User: The target is a DUF4183 domain-containing protein from Bacillales, or possibly one domain of it.

Target sequence: MPIIHRYFYIVTADLDLTNGVTLPATLFWNDNADNITEFTLFSPNGYVNLYINAVMQEGGIYTITPAALTIVPYNATLYRGTPIIIESLGFMTN

The starting design is a 63-residue minibinder: QLFMSEEEFKRMYATFIKKEKLSREEALELLRDFLENIERNGASEASLQVYEWMIKVIEEYFK

Co-folded model of the target and the binder:
């Protein structure tokens, strides 16, 4: 069974993606409604899913570190009220 | 379609309403903005389901 951590942010002001955007982990909260300081990541023994407006994003359009989510440049705007959900999955090794 | 249940989403969105201290009117404005946003970017079944869940959480939160 995977270990699953979820992190939530809802965009509070429109974000122009023309030059990409970096969203610090400190913007997000977890399933306990606690603000976080870092994402818990399990790479290479896990993976991350990103959902924007409830639509899963392919891995090539973003990178993630414990400190931040970075979305690559794109000709679009993330509008105020857009849910951004990160799902970090880890697998037990033995 | 979504990795999240209706109850989980409603808890998450209620947390957002609380953290931002939204009035009922502000929450309804964001609901309208969300619909316009997904229509602009191509509404999916998942995003429409989330829209319906937003309606429910707003109704419950501000009862």
């Amino acid at each position: 069974m995977p270990i699953i951590h979820r992190y939530f942010y809802i965009v509070t002001a429109d974000l122009d993606l023309t030059n990409g955007v970096t969203l610090p982990a400190t913007l997000f909260w977890n399933d306990n409604a606690d603000n976080i300081t870092e994402f818990t990541l399990f790479s290479p023994n896990g993976y991350v899913n990103l959902y924007i407006n409830a639509v899963m994003q392919e891995g090539g359009i973003y990178t993630i570190t414990p400190a931040a989510l970075t979305i690559v440049p794109y000709n679009a705007t993330l509008y105020r009220g857009t849910p951004i959900i990160i799902e970090s999955l880890g697998f037990m090794t033995n | 379609q979504l990795f999240m249940s209706e109850e989980e989403f409603k808890r998450m969105y209620a947390t957002f309403i609380k953290k931002e201290k939204l009035s009922r009117e502000e929450a309804l404005e964001l609901l309208r903005d969300f619909l316009e946003n997904i229509e602009r970017n191509g509404a999916s079944e998942a995003s429409l389901q989330v829209y319906e869940w937003m309606i429910k959480v707003i109704e419950e939160y501000f009862k």

Where does it sit?

Model: Its three helices and N-terminal loop cover a site that includes target strand residues F8, I10, P83 and I85, with W29, N53, Y79 and R80 in nearby loops. All structures and binding outcomes here are computed, not measured. Each mutant is compared with the parent sequence, meaning the best design so far.

User: I'm deciding whether to order M4Q. Binder M4, in the N-terminal loop, rests against target F8. Does the mutant bind better or worse?

Model: Worse; predicted binding drops. Q4 finds no stable partner and the loop shifts, with binder F3 moving from target Y51 to F8. A polar amide probably covers that aromatic ring less well than methionine.

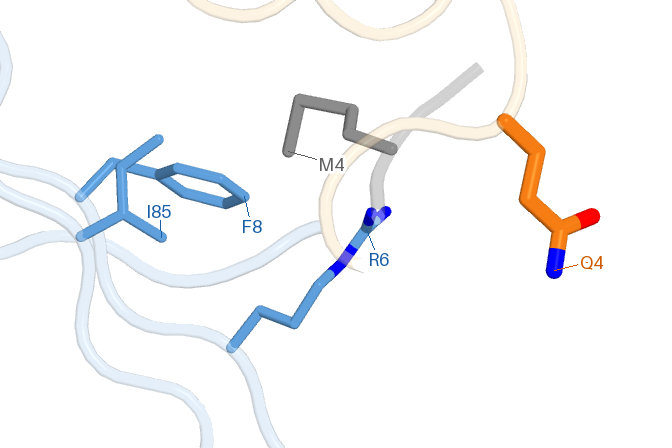
M4Q near target R6, F8 and I85, with the old side chain gray, the new one orange and target residues blue. Here and below, any dashes link polar atoms that lie close in one sampled model; the text follows the consensus of the predictions, so the two can differ.

User: Say we engineer F34Y into helix 2, where F34 lies against target P83. Gain, loss or no real change?

Model: A predicted gain, so this becomes the parent sequence. Y34 hydrogen-bonds to target N53 and sits against G81. Either the new bond or the changed packing could be responsible.

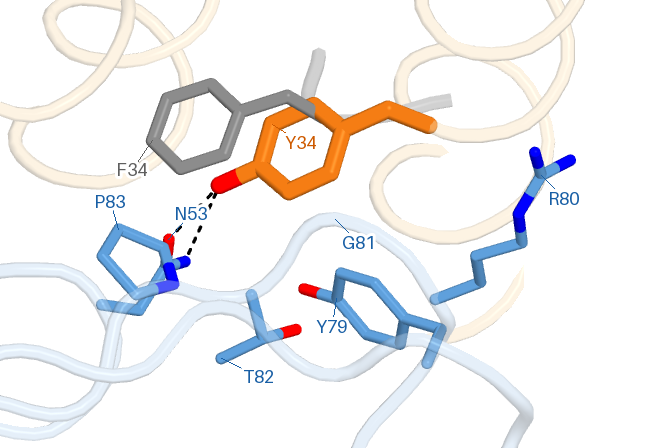
F34Y beside target N53, G81 and P83.

User: Do M12W, E20L and Y34K together impair binding? In helix 1, M12 touches target F8, P83 and I85, and E20 grazes T12. Y34 meets target N53 and G81.

Model: Yes, predicted binding is severely impaired, and the model cannot place the binder reliably. Tryptophan may crowd the hydrophobic patch, or lysine may put a charge somewhere too enclosed, but the edits can't be separated.

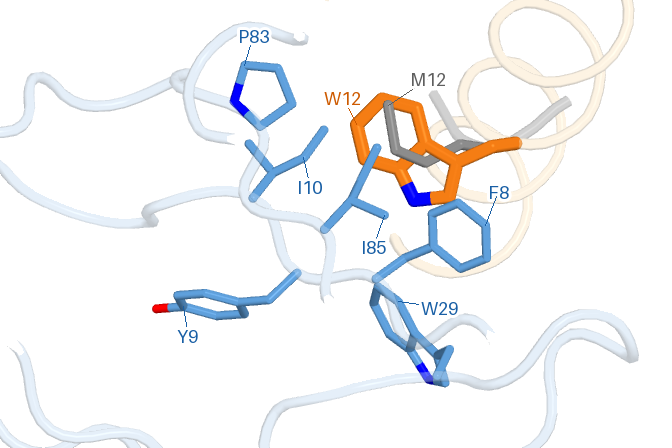
M12W among target F8, I10, W29, P83 and I85.

User: L30, in helix 2, leans on target R80. Does L30E make a weaker binder?

Model: Yes, a weaker one in the prediction, even though E30 keeps that contact and adds a salt bridge to R80. The ion pair may not repay the cost of stripping water from a carboxylate where a hydrophobic side chain sat.

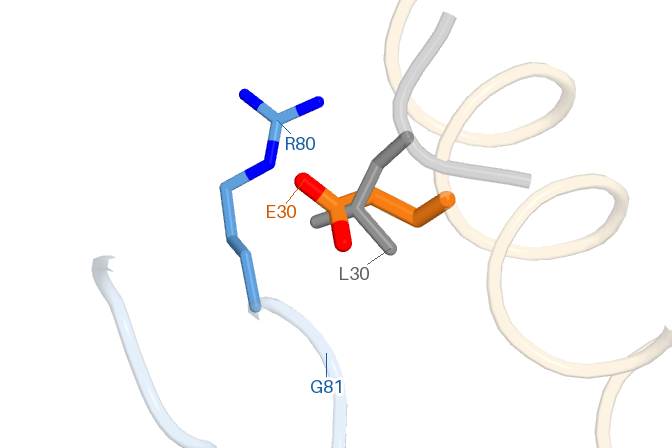
L30E next to target R80 and G81.

User: Can a mutant with Q1A, F3Q and K19Y out-bind the parent sequence? Q1 has no regular partner, while F3 covers target Y51, A54 and I85. K19, in helix 1, lies on target W29 and hydrogen-bonds to N35 and the A33 backbone.

Model: No, it is predicted to fall far short. A1 stays free, Q3 keeps only A54, and Y19 touches W29 and N35 without the hydrogen bonds. Lost hydrophobic cover and lost polar anchoring could both contribute.

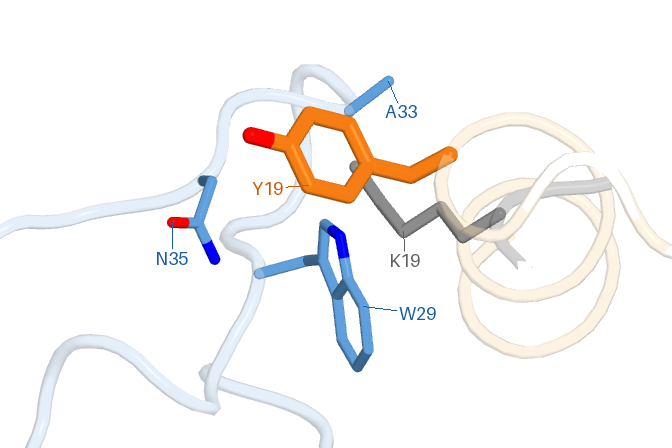
K19Y with target W29, A33 and N35.

User: Suppose someone swaps in Y13K, where helix 1 meets target I10. Is that an upgrade?

Model: No, a large predicted downgrade, with no dependable docked arrangement. A flexible, charged lysine is probably a poor substitute for a broad ring against isoleucine.

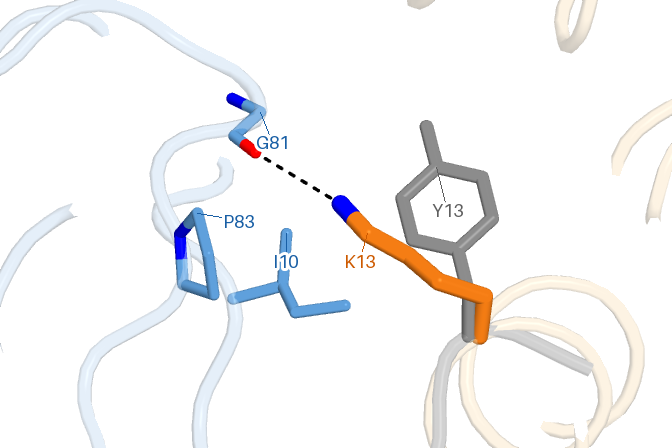
Y13K near target I10, G81 and P83.

User: F16, also in helix 1, nestles against target I10 and W29. Would F16Y bind better or worse?

Model: Worse, according to the prediction. Y16 touches the same residues, so the contacts don't explain it. The added hydroxyl may be awkward in a nonpolar spot.

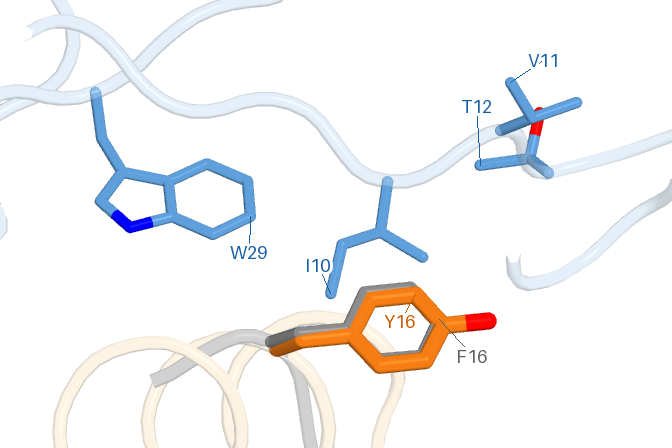
F16Y beside target I10, T12 and W29.

User: Now combine F3I, T15M and A46L. F3 covers target Y51, A54 and I85; T15, in helix 1, touches W29 and A33; and A46, in helix 3, just brushes N53 and V55. Gain or loss?

Model: A predicted loss. I3 keeps Y51 and I85 and adds a backbone hydrogen bond to target R6, M15 keeps only A33, and L46 reaches A54. Binder Y34 also loses its bond to target N53, and binder M12 leaves I85. The packing may be disturbed, though no single edit can be blamed.

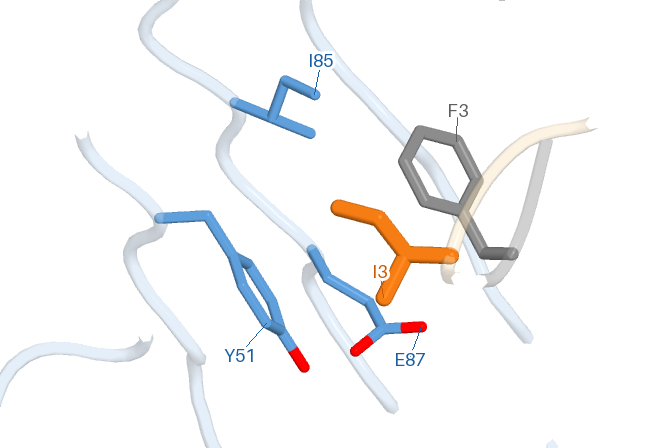
F3I near target Y51, I85 and E87, with the old binder laid onto the new pose.

User: Do K19L, E20Q and N37L impair binding? K19 engages target W29, A33 and N35, E20 skims T12, and N37 in helix 2 rests on Y79.

Model: Yes, greatly, in the prediction. Q20 and L37 keep much the same contacts, while L19 holds W29 but loses the hydrogen bonds. That makes K19L the likeliest cause, since leucine can mimic lysine's hydrocarbon stem but not its amino tip.

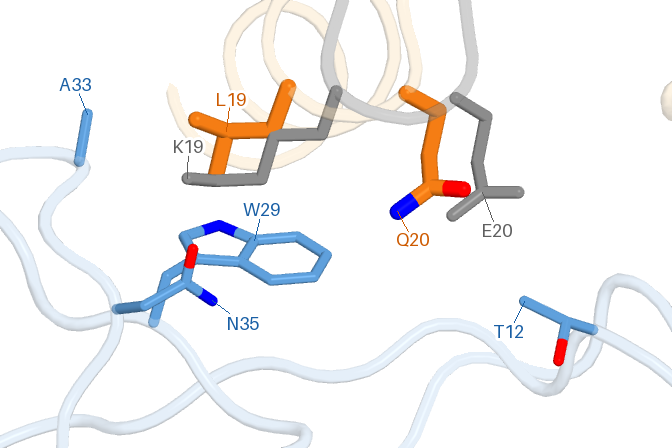
K19L and E20Q with target T12, W29, A33 and N35.

User: Back at F16, against target I10 and W29, does F16M weaken the binder?

Model: Yes, it is modelled as weaker. M16 keeps both partners, and binder M12 now reaches I10 as well. A flexible chain probably fills this space less snugly than a flat ring.

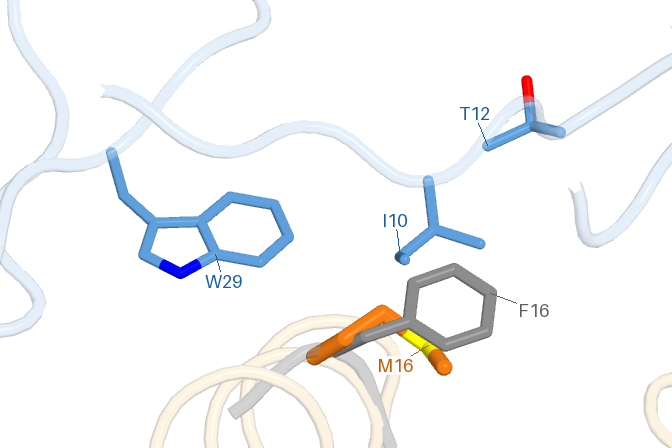
F16M near target I10, T12 and W29.

User: Can M12Y, F16G and L30V together beat the parent sequence? M12 contacts target F8, P83 and I85, F16 contacts I10 and W29, and L30 contacts R80.

Model: No, the mutant is predicted to fall far short and has no trustworthy pose. Glycine removes the ring and tends to loosen helices, while tyrosine may crowd position 12. These are only suspects, and the result says little about L30V itself.

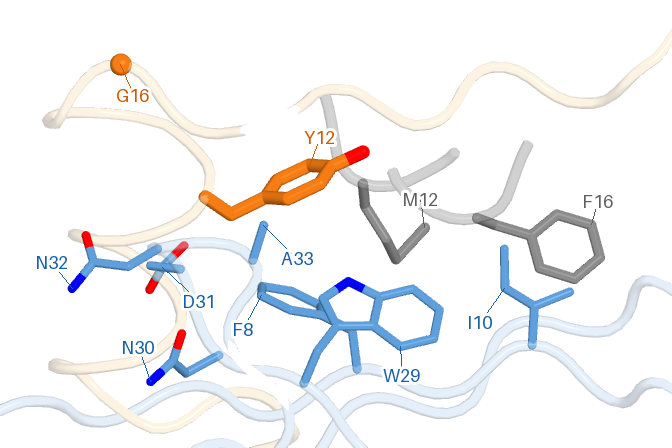
M12Y and F16G near target F8, I10 and W29, with the mutant laid onto the earlier design's pose.

User: Would T15L, K19T and L30Q be an upgrade? T15 and K19 share target W29 and A33, K19 also bonds to N35, and L30 lies along R80.

Model: No, a steep predicted downgrade. L15 keeps its partners and Q30 touches R80 and G81, but T19 loses hold of the target, probably because it is too short. Binder E8 also ends up near the like charge of target D31, so several things could be at work.

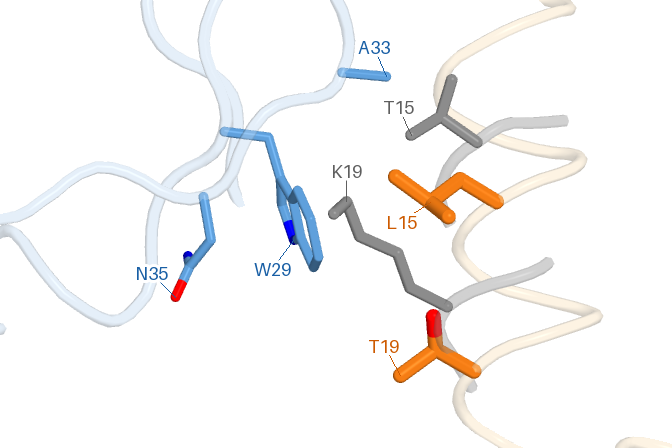
T15L and K19T beside target W29, A33 and N35.

User: I'm weighing a mutant with L30V, S47Q and M54Q. L30 leans on target R80, while in helix 3, S47 only grazes N53 and M54 only grazes G81. Better or worse?

Model: Better; predicted binding improves, and all three edits enter the parent sequence. V30 stays on R80, Q47 settles against N53, and Q54 still just skims G81. Binder R40 also gains a hydrogen bond to target Y79. Glutamine's longer reach at 47 may help, but the credit belongs to the set.

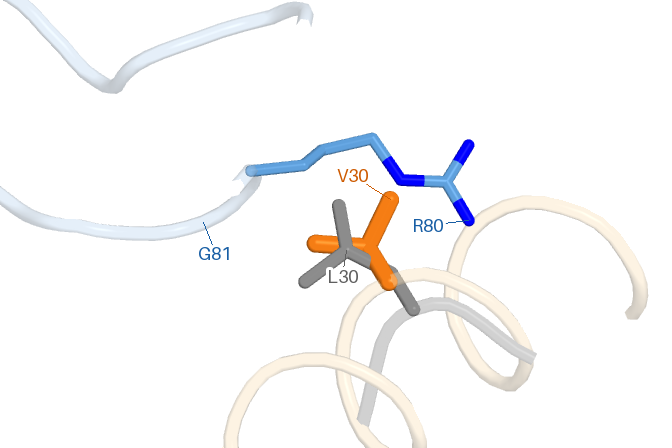
L30V next to target R80 and G81.

User: Say we add R40Y. R40, in helix 2, both touches and hydrogen-bonds to target Y79. Gain, loss or no real change?

Model: No real change is predicted, so the parent sequence keeps R40. Y40 makes no lasting contact, which suggests that this interaction contributes little.

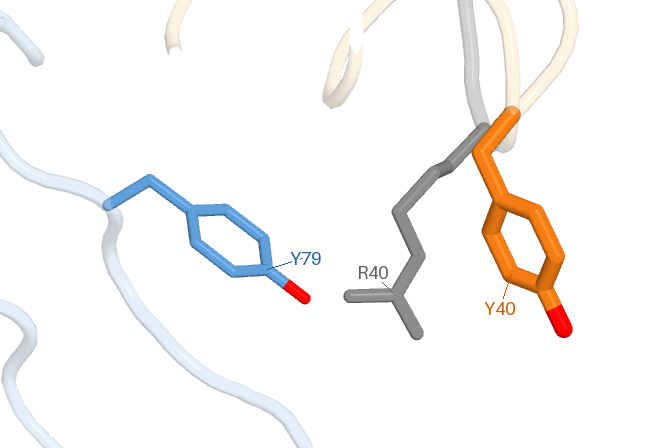
R40Y near target Y79.

User: Do R11P, D33E and Q47H impair binding? R11, in helix 1, sits near the like charge of target R6. D33, in helix 2, forms a salt bridge with target R80, and Q47 touches N53.

Model: Yes, predicted binding is badly impaired. P11 has no steady contact, E33 hardly meets R80, and H47 stays on N53 and hydrogen-bonds to its backbone. Proline may distort helix 1, and the lost salt bridge may add to the damage, outweighing any relief from repulsion.

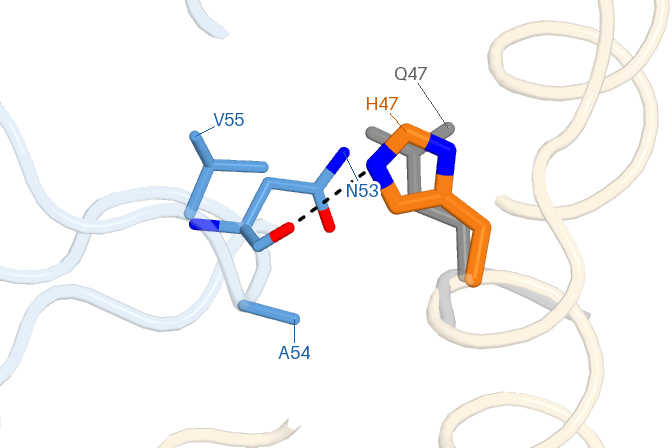
Q47H beside target N53, A54 and V55.

User: Does F16V, at the contact with target I10 and W29, make a weaker binder?

Model: Yes, much weaker in the model. V16 touches both, plus target F8, but binder M12 loses target I85 and binder K19 loses its bond to the A33 backbone. Valine's small, branched side chain may leave a gap that shifts helix 1.

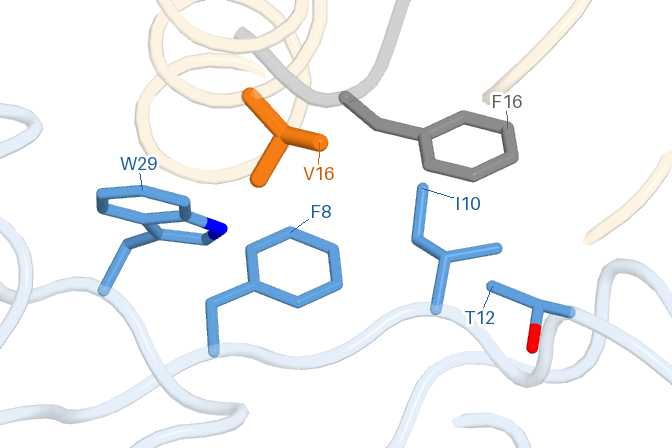
F16V among target F8, I10, T12 and W29.

User: Can Y13F, V30E and D33E out-bind the parent sequence? Y13 lies on target I10, V30 lies on R80, and D33 pairs with R80's charge.

Model: No, they fall far short in the prediction. F13 keeps I10, and both glutamates form salt bridges with R80, while binder E20 and R40 lose their respective contact with target T12 and bond to Y79. Glutamate at 30 already fares poorly alone, making it a suspect, but the other edits may matter too.

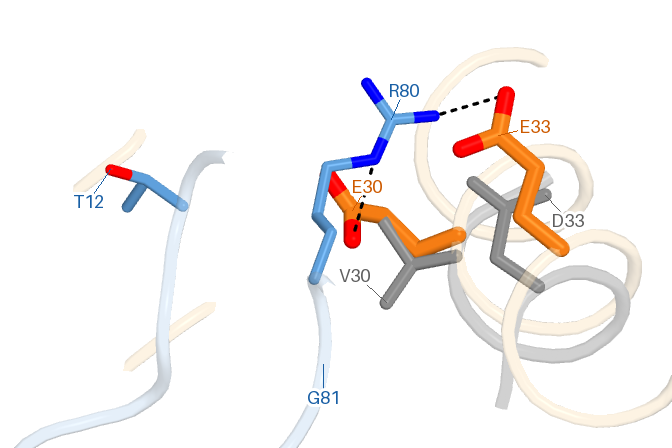
V30E and D33E with target T12, R80 and G81.

User: Suppose someone swaps in Y34V. Y34 now rests on target N53 and hydrogen-bonds to it. Is that an upgrade?

Model: Yes, a large predicted upgrade, and it joins the parent sequence. V34 sits against target G81, and binder Q54 gains a hydrogen bond to the G81 backbone. The smaller side chain may let the helices approach more closely. Tyrosine is favored over phenylalanine, but its bond to N53 appears dispensable.

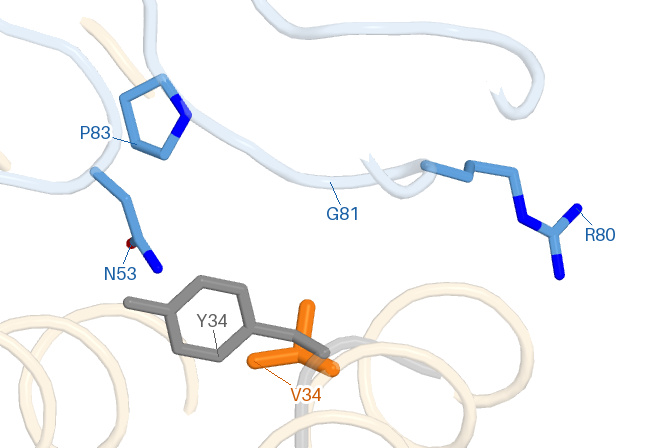
Y34V near target N53, R80, G81 and P83.

User: Should I order E8Q? E8, in helix 1, forms a salt bridge with target R6. Does the mutant bind better or worse?

Model: Far worse; predicted binding drops sharply, and the parent sequence stands. Q8 scarcely contacts R6. Glutamine is nearly the same shape as glutamate, so the missing charge is the likely cause.

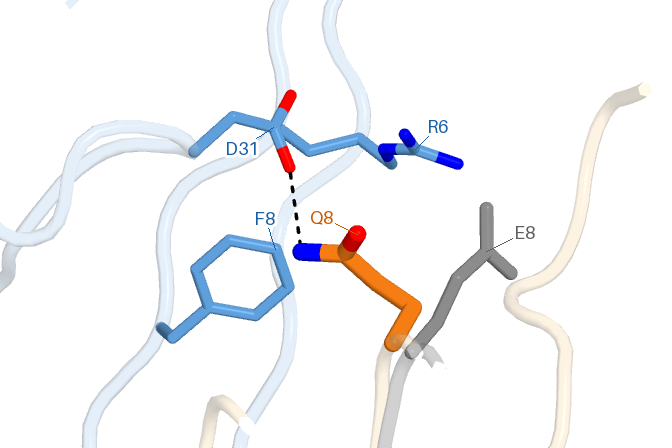
E8Q beside target R6, F8 and D31.

User: Which design comes out best overall?

Model: The one carrying L30V, F34V, S47Q and M54Q relative to the start. It has a confidently modelled interface and is predicted to bind far better than the starting design.

Final sequence: QLFMSEEEFKRMYATFIKKEKLSREEALEVLRDVLENIERNGASEAQLQVYEWQIKVIEEYFK

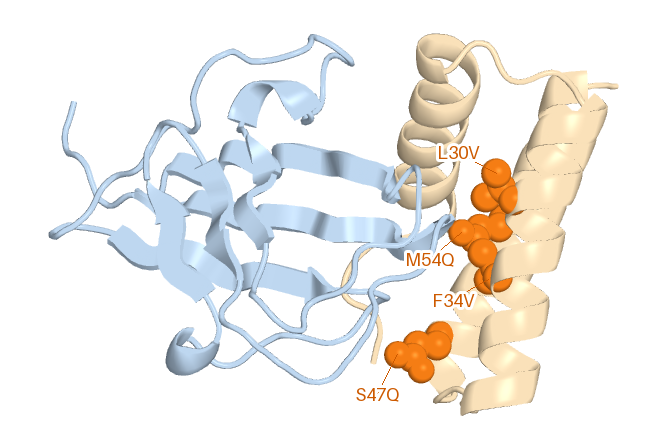
The final complex, with the target pale blue, the binder pale orange and side chains that differ from the start as orange spheres.

User: So what does this target want from a binder?

Model: The predictions favor hydrophobic cover over target F8, I10, W29 and I85, supplied by binder F3, M4, M12, Y13 and F16. Phenylalanine beats every alternative tried at 16, and single edits argue against glutamine at 4 and lysine at 13.

Around that patch, they favor a negative charge at binder position 8, facing target R6. Lysine at 19, reaching target A33 and N35, and aspartate at 33, pairing with R80, also look worth keeping, though that evidence comes from combined edits.

Near target R80 and G81, they favor compact hydrophobic side chains: valine at 34 most clearly, and valine at 30 as part of a set with glutamines at 47 and 54, which bond to the target backbone. Position 40 tolerates tyrosine.

They disfavor glutamate at 30, despite its salt bridge, and, less certainly, large aromatics at 12 and proline or glycine within helix 1.